Changing the side chains of a minibinder against 8-oxo-dGTP diphosphatase

The starting design was a 63-residue minibinder of three helices, lying against a bacterial 8-oxo-dGTP diphosphatase mainly along its third helix. All structures and binding outcomes described here were computed rather than measured.

Target sequence: MREVVGAAVVRGGAVLACRRTAPPEAAGRWEFPGGKVESGETPEAALTREVVEELGCTVVVEHWLDGAAAIGGSHRLRVAVVRLDEGEPRPVEHDAVRWLGADQLDEVDWLEPDRPFLAELAEVLRQDRGDRRDR

Starting design: GIEELKELIEEADNAPEEEEDEVYARLAKKFLSLSKNGELTEEQRRELFDEIHVPIIHYEKNQ

Modelled complex:
């Protein structure tokens, strides 16, 4: 199984979702930014590289969400909670980004492989909102 | 048609890394052709894309 990683960028009790433009079969569907882990690359390095490529900002990996989701017969997706390090997300190929709170995750049409992570992510988002002292 | 697409999916699942570019390109081209020609229902397009989106995205990045 080849490894694929997705970045759940969390800020202020919300996660960043990115809307695809291509191919036409996926236009308007939403995903975590990310991609394949390359040979000789750690999963964390792959996340950072993909976020720079797709959003023009850097992130730090905080922790991995539990489990993995199959993508077809040969790939496995893992999703990590990450925090913005430098820059603001600016989509390069996605046509929209949206910050979704825990109760808003079902408002967008996620790719199916992302959906298994949403329940645990919602709990992370609720705790993030409740733990902040600067709000 | 769809039978050839199923064969390409299996071939892609078993492809060694050095052959991915060629196999993924053939898979992606077949999927996109069937989709464009109206040979897939909306449900099939959605389900197949979710299954094979990694090869498709790989092909598109290499264009």

The third helix met both nonpolar target residues, including Pro23, Ile71 and Leu111, and charged ones, including Arg20, Arg29 and Lys36. The second helix reached the target's Arg2, Glu25 and Ser39, and the first touched the target loop holding Gly73 and Ser74. Each candidate was built on, and compared with, the best design so far, called the reference.

With Tyr24 to Trp, in the binder's second helix, predicted binding came out far weaker than for the reference. The tyrosine had only grazed target Arg2, Lys36 and His75. The larger ring may not have fitted among them, but no reliable model of the complex emerged to show this.

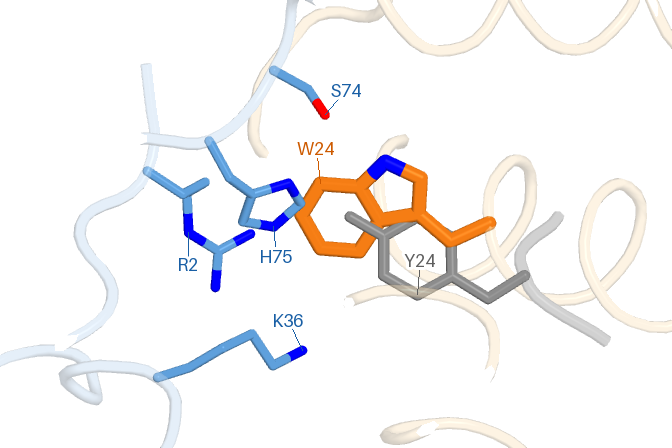
Tyr24 to Trp near target Arg2, Lys36 and His75, with the old side chain gray, the new one orange and target residues blue. Throughout, dashed lines are the polar contacts of just the one model drawn; the text follows the consensus of the predictions, so the two can differ.

After Asp13 to Gly, in the first helix, the binder was predicted to hold the target far more loosely. Aspartate had rested against target Gly73 and hydrogen-bonded to Ser74. Glycine has no side chain and tends to destabilize helices, and either could explain why this candidate found no convincing placement.

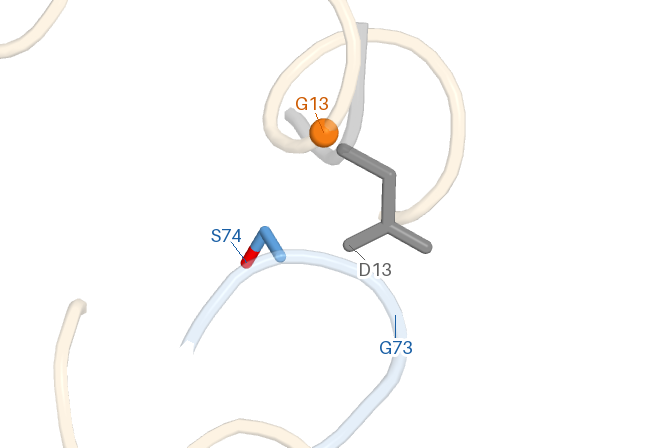
Asp13 to Gly beside target Gly73 and Ser74.

Under Lys61 to Asp, at the end of the third helix, the modelled interface became much weaker and its geometry uncertain. Lysine had formed a salt bridge with target Glu50, so reversing the charge probably turned attraction into repulsion.

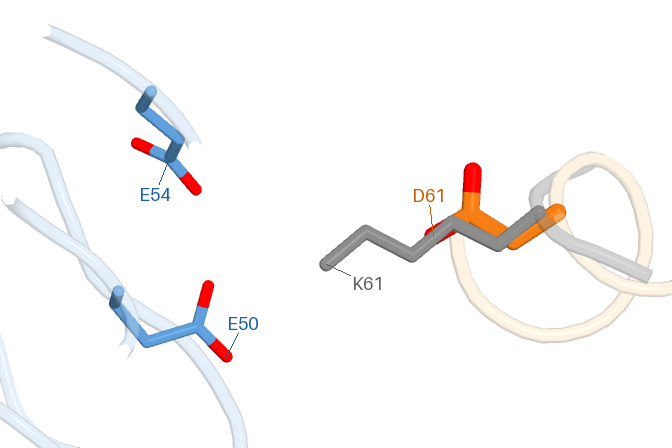
Lys61 to Asp near target Glu50 and Glu54.

A binder carrying Phe31 to His, in the second helix, was predicted to underperform the reference badly. The phenyl ring had lain against target Glu25. The smaller, more polar histidine may have covered that surface poorly, though the complex was too uncertain to tell.

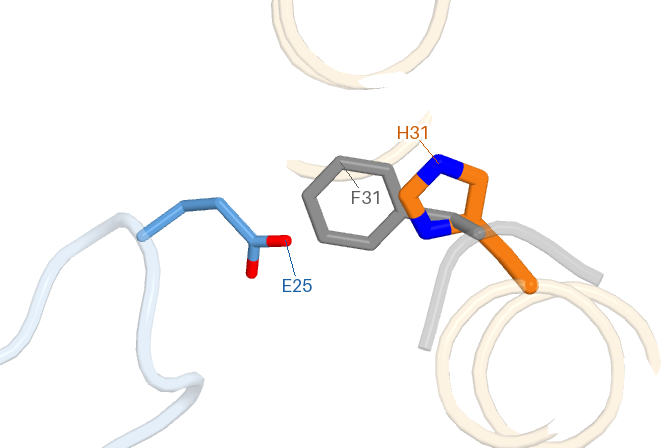
Phe31 to His beside target Glu25.

Phe49 to Met, in the third helix, was expected to weaken binding greatly. Phenylalanine had nestled among target Pro23, Ala26 and Leu111. Methionine is also nonpolar, yet it gave no dependable complex, suggesting that this patch needed the shape of a broad, rigid ring.

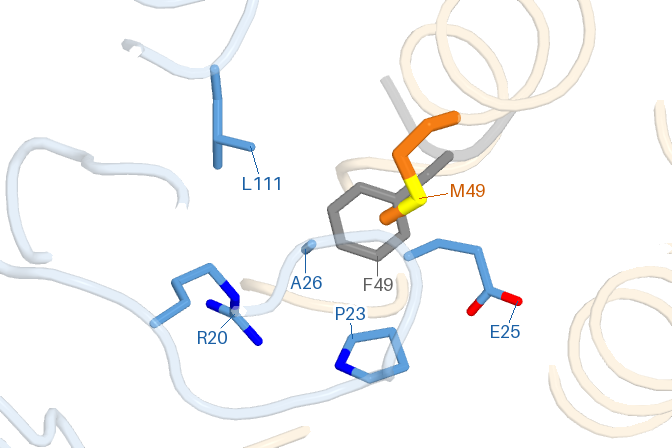
Phe49 to Met among target Pro23, Ala26 and Leu111.

For Phe31 to Gln, the computed consequence was a large loss of binding, with no trustworthy placement. Two polar replacements had now fared poorly beside target Glu25. The phenyl ring may have mattered for that contact or for the binder's own fold.

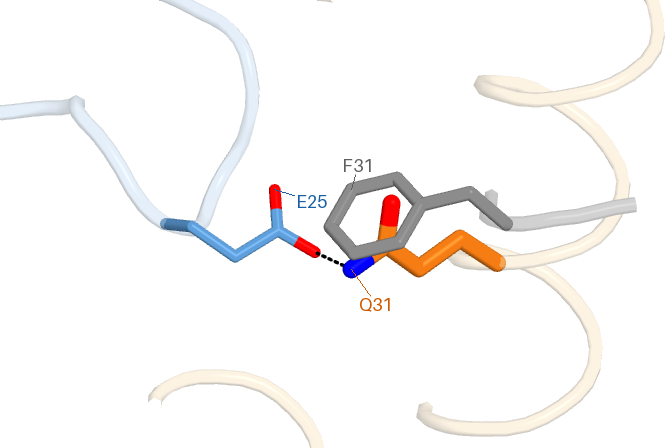
Phe31 to Gln next to target Glu25.

With Arg46 to Tyr, in the third helix, predicted binding came out far weaker. Although close to the like charges of target Arg29 and Arg115, the arginine had made salt bridges to target Asp109 and Glu112. Neutral tyrosine cannot supply these, which may be why the binder's position became unclear.

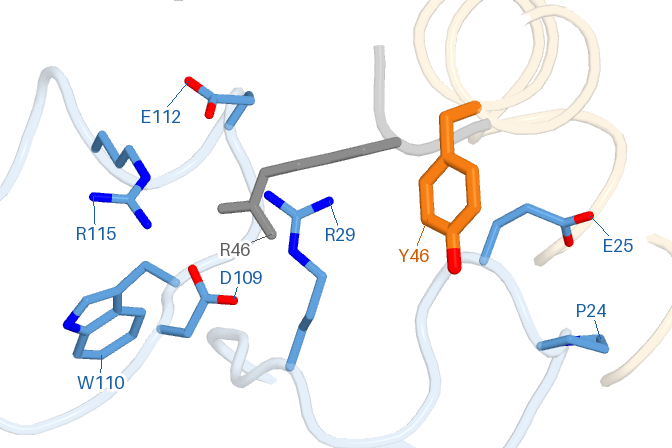
Arg46 to Tyr near target Arg29, Asp109, Glu112 and Arg115.

After Asp50 to Tyr and Lys61 to Asn, both in the third helix, the predicted hold was far looser. Asp50 had paired with target Arg29 and hydrogen-bonded to the backbone of target Glu112, while Lys61 had paired with target Glu50. Both charges went at once and no credible complex remained, so neither change could be blamed alone.

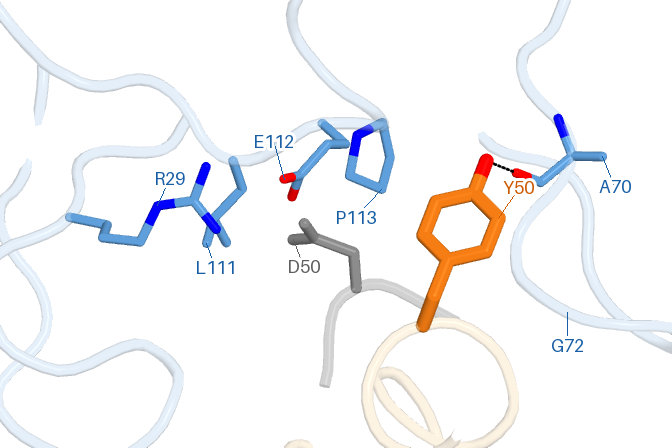
Asp50 to Tyr near target Arg29, Glu112 and Pro113.

Under Glu20 to Leu and Ser35 to Arg, both in the second helix, the modelled interface became weaker. Leu20 touched target Arg2 and Ser74 but lacked glutamate's salt bridges to target Arg2 and Lys36. Arg35 replaced a hydrogen bond to target Glu25 with a salt bridge. Binder Glu17 and Asp21 now paired with target Arg2, while binder Asp13 lost its loop contacts. The gains apparently did not cover the losses, and the starting design was still the reference.

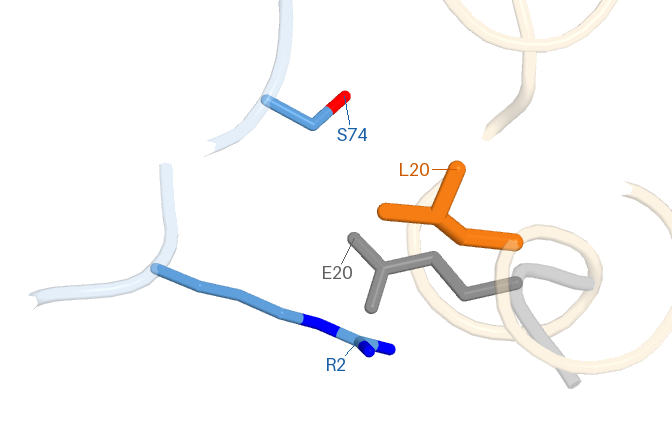
Glu20 to Leu near target Arg2 and Ser74, with the old binder laid onto the new pose.

A binder carrying Pro16 to Thr, in the loop between the first two helices, was predicted to outbind the reference. Both residues merely brushed target Arg2, but binder Tyr24 gained a hydrogen bond to it. Removing proline's backbone constraint may have let this region settle differently. The candidate became the reference.

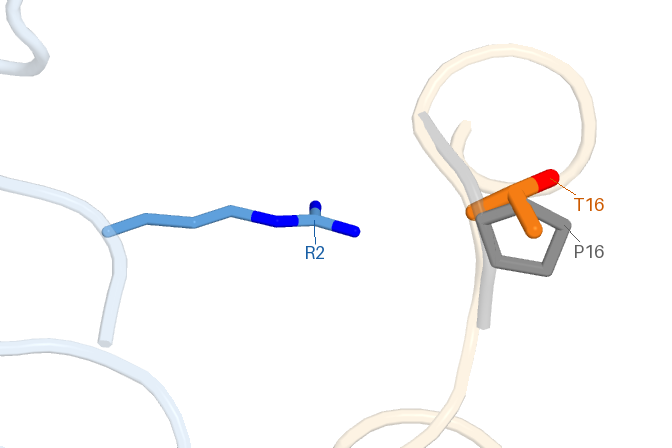
Pro16 to Thr near target Arg2.

Glu17 to Trp in the second helix, together with Glu51 to Tyr in the third, was expected to improve binding. Trp17 traded a hydrogen bond to target Ser39 for packing against target Arg2, Glu38 and Ser39. Tyr51 kept a backbone hydrogen bond with target Gly72, lay against that residue and added a hydrogen bond to the backbone of target Gly73. Glycines leave their backbone exposed, which can suit a flat ring. Although binder Tyr24 lost its new bond, both changes were carried forward, their separate shares unknown.

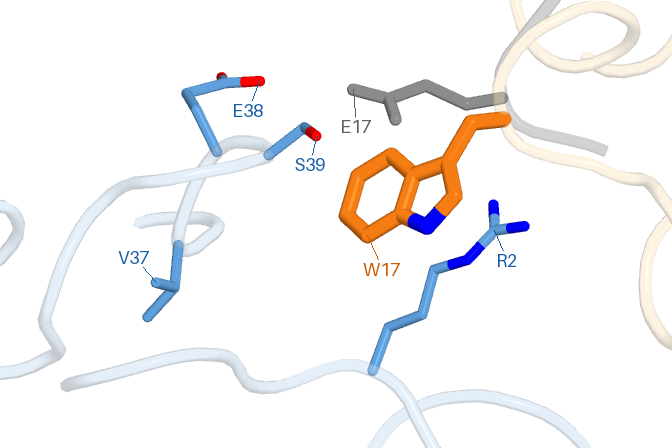
Glu17 to Trp near target Arg2, Glu38 and Ser39.

For Val54 to Tyr, in the third helix, the computed consequence was a steep loss of binding. Valine had sat against target Lys36, Ile71 and His75. Tyrosine was probably too bulky for that space, and the binder could not be placed reliably.

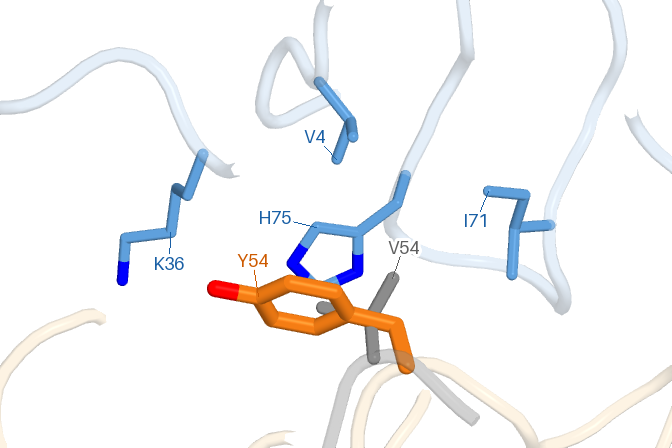
Val54 to Tyr among target Val4, Lys36, Ile71 and His75.

With Phe49 to Thr, predicted binding came out far weaker, and the bound arrangement was in doubt. A short, partly polar side chain presumably could not span target Pro23, Ala26 and Leu111 as the ring had.

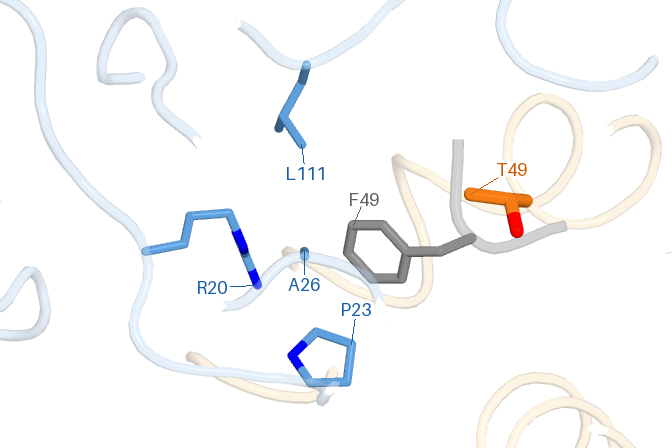
Phe49 to Thr near target Pro23, Ala26 and Leu111.

After Val54 to Ser, the binder was predicted to hold on much more loosely, in no well-defined position. Serine offers little nonpolar surface to target Lys36, Ile71 and His75. Taken with the tyrosine result, this suggested a site needing something both compact and hydrophobic.

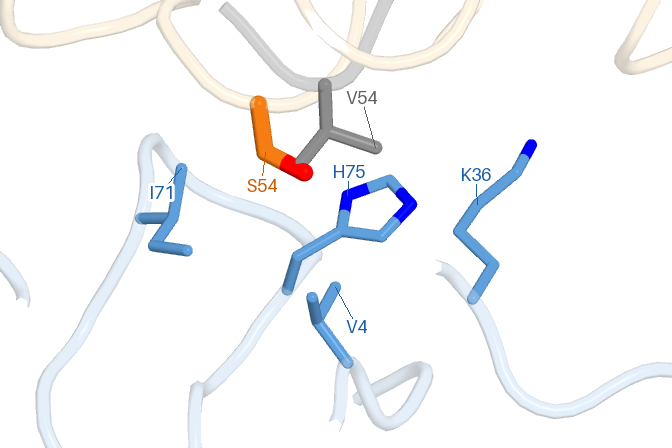
Val54 to Ser among target Val4, Lys36, Ile71 and His75.

Under Phe49 to Leu, the modelled interface became far weaker and too uncertain to inspect. Leucine, like methionine, suggested that hydrophobicity alone was not enough beside target Pro23, Ala26 and Leu111. The reference kept both Phe49 and Val54.

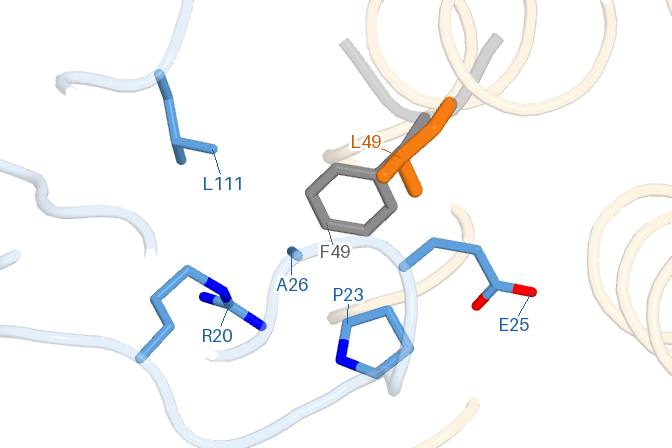
Phe49 to Leu beside target Pro23, Ala26 and Leu111.

A binder carrying Ile57 to Asp, in the third helix, was predicted to outbind the reference. Isoleucine had simply leaned on target Arg20, whereas aspartate formed a salt bridge with it, the likely source of the gain. Binder Phe49 also came against that arginine, and binder His53 exchanged contact with target Pro113 for Leu111. This candidate became the reference.

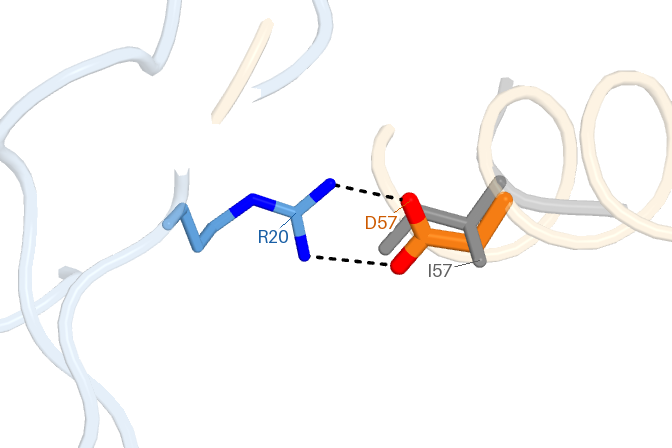
Ile57 to Asp beside target Arg20.

Trp17 to Glu, restoring the original residue, was expected to leave binding about as it was. Packing against target Arg2, Glu38 and Ser39 dwindled to a glancing touch on Arg2. Those contacts thus seemed dispensable, pointing to Tyr51 as the likelier source of the earlier joint gain. The reference retained Trp17.

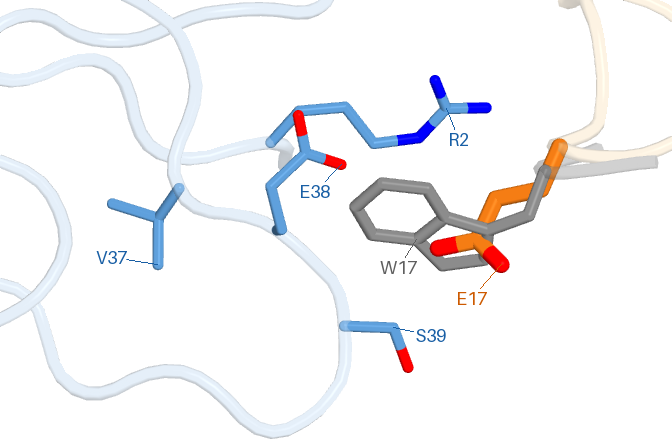
Trp17 to Glu near target Arg2, Glu38 and Ser39.

For Asp50 to Ile with Tyr51 to His, the computed consequence was a loss of binding. Ile50 still touched target Glu112 and Pro113 but lost the salt bridge to target Arg29 and the hydrogen bond to the Glu112 backbone. His51 kept the contacts with target Gly72 but not the bond to Gly73. Either change could have been responsible, and neither was kept.

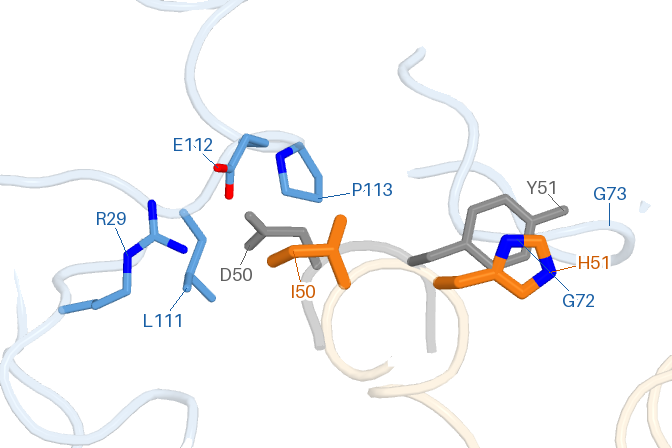
Asp50 to Ile and Tyr51 to His near target Arg29, Gly72, Gly73 and Glu112.

With His53 to Tyr, in the third helix, predicted binding came out about equal to the reference. Both rings lay against target Ile71 and Leu111, and tyrosine's extra reach to target Pro113 brought no evident benefit. Histidine stayed.

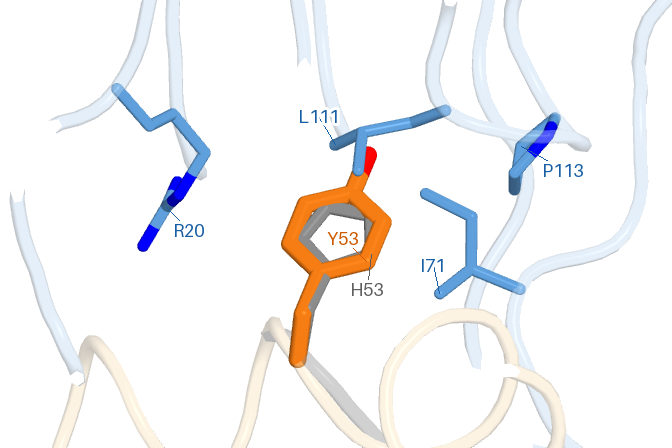
His53 to Tyr near target Ile71, Leu111 and Pro113.

The best design overall combined Pro16 to Thr, Glu17 to Trp, Glu51 to Tyr and Ile57 to Asp. It was predicted to bind far better than the starting design, with a confidently modelled interface.

Final design: GIEELKELIEEADNATWEEEDEVYARLAKKFLSLSKNGELTEEQRRELFDYIHVPIDHYEKNQ

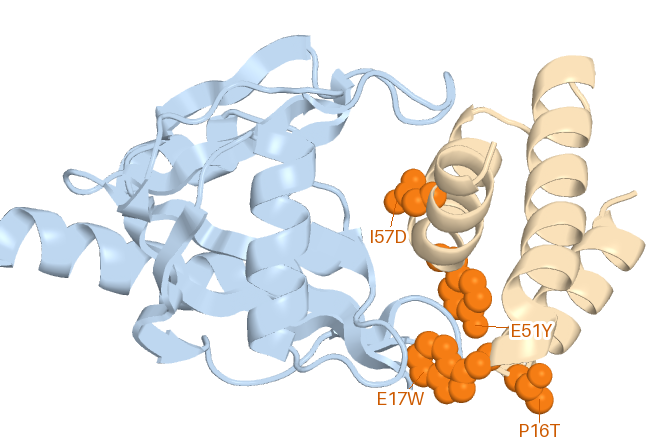
The final complex, with the target pale blue, the binder pale orange and side chains that differ from the start as orange spheres.

For this target, the predictions favored an interface carried by the binder's third helix: a phenyl ring at 49, a compact hydrophobic residue at 54, an aspartate at 57 facing target Arg20, positive charges at 46 and 61, and probably an acid at 50 and tyrosine at 51. Elsewhere on the binder they favored Asp13, Phe31, threonine over proline at 16 and, less certainly, Glu20. Position 17 accepted glutamate or tryptophan, and 53 histidine or tyrosine. They argued against nonaromatic residues at 49, polar ones at 31, bulky or polar ones at 54, tryptophan at 24, and removing charges already engaged in salt bridges.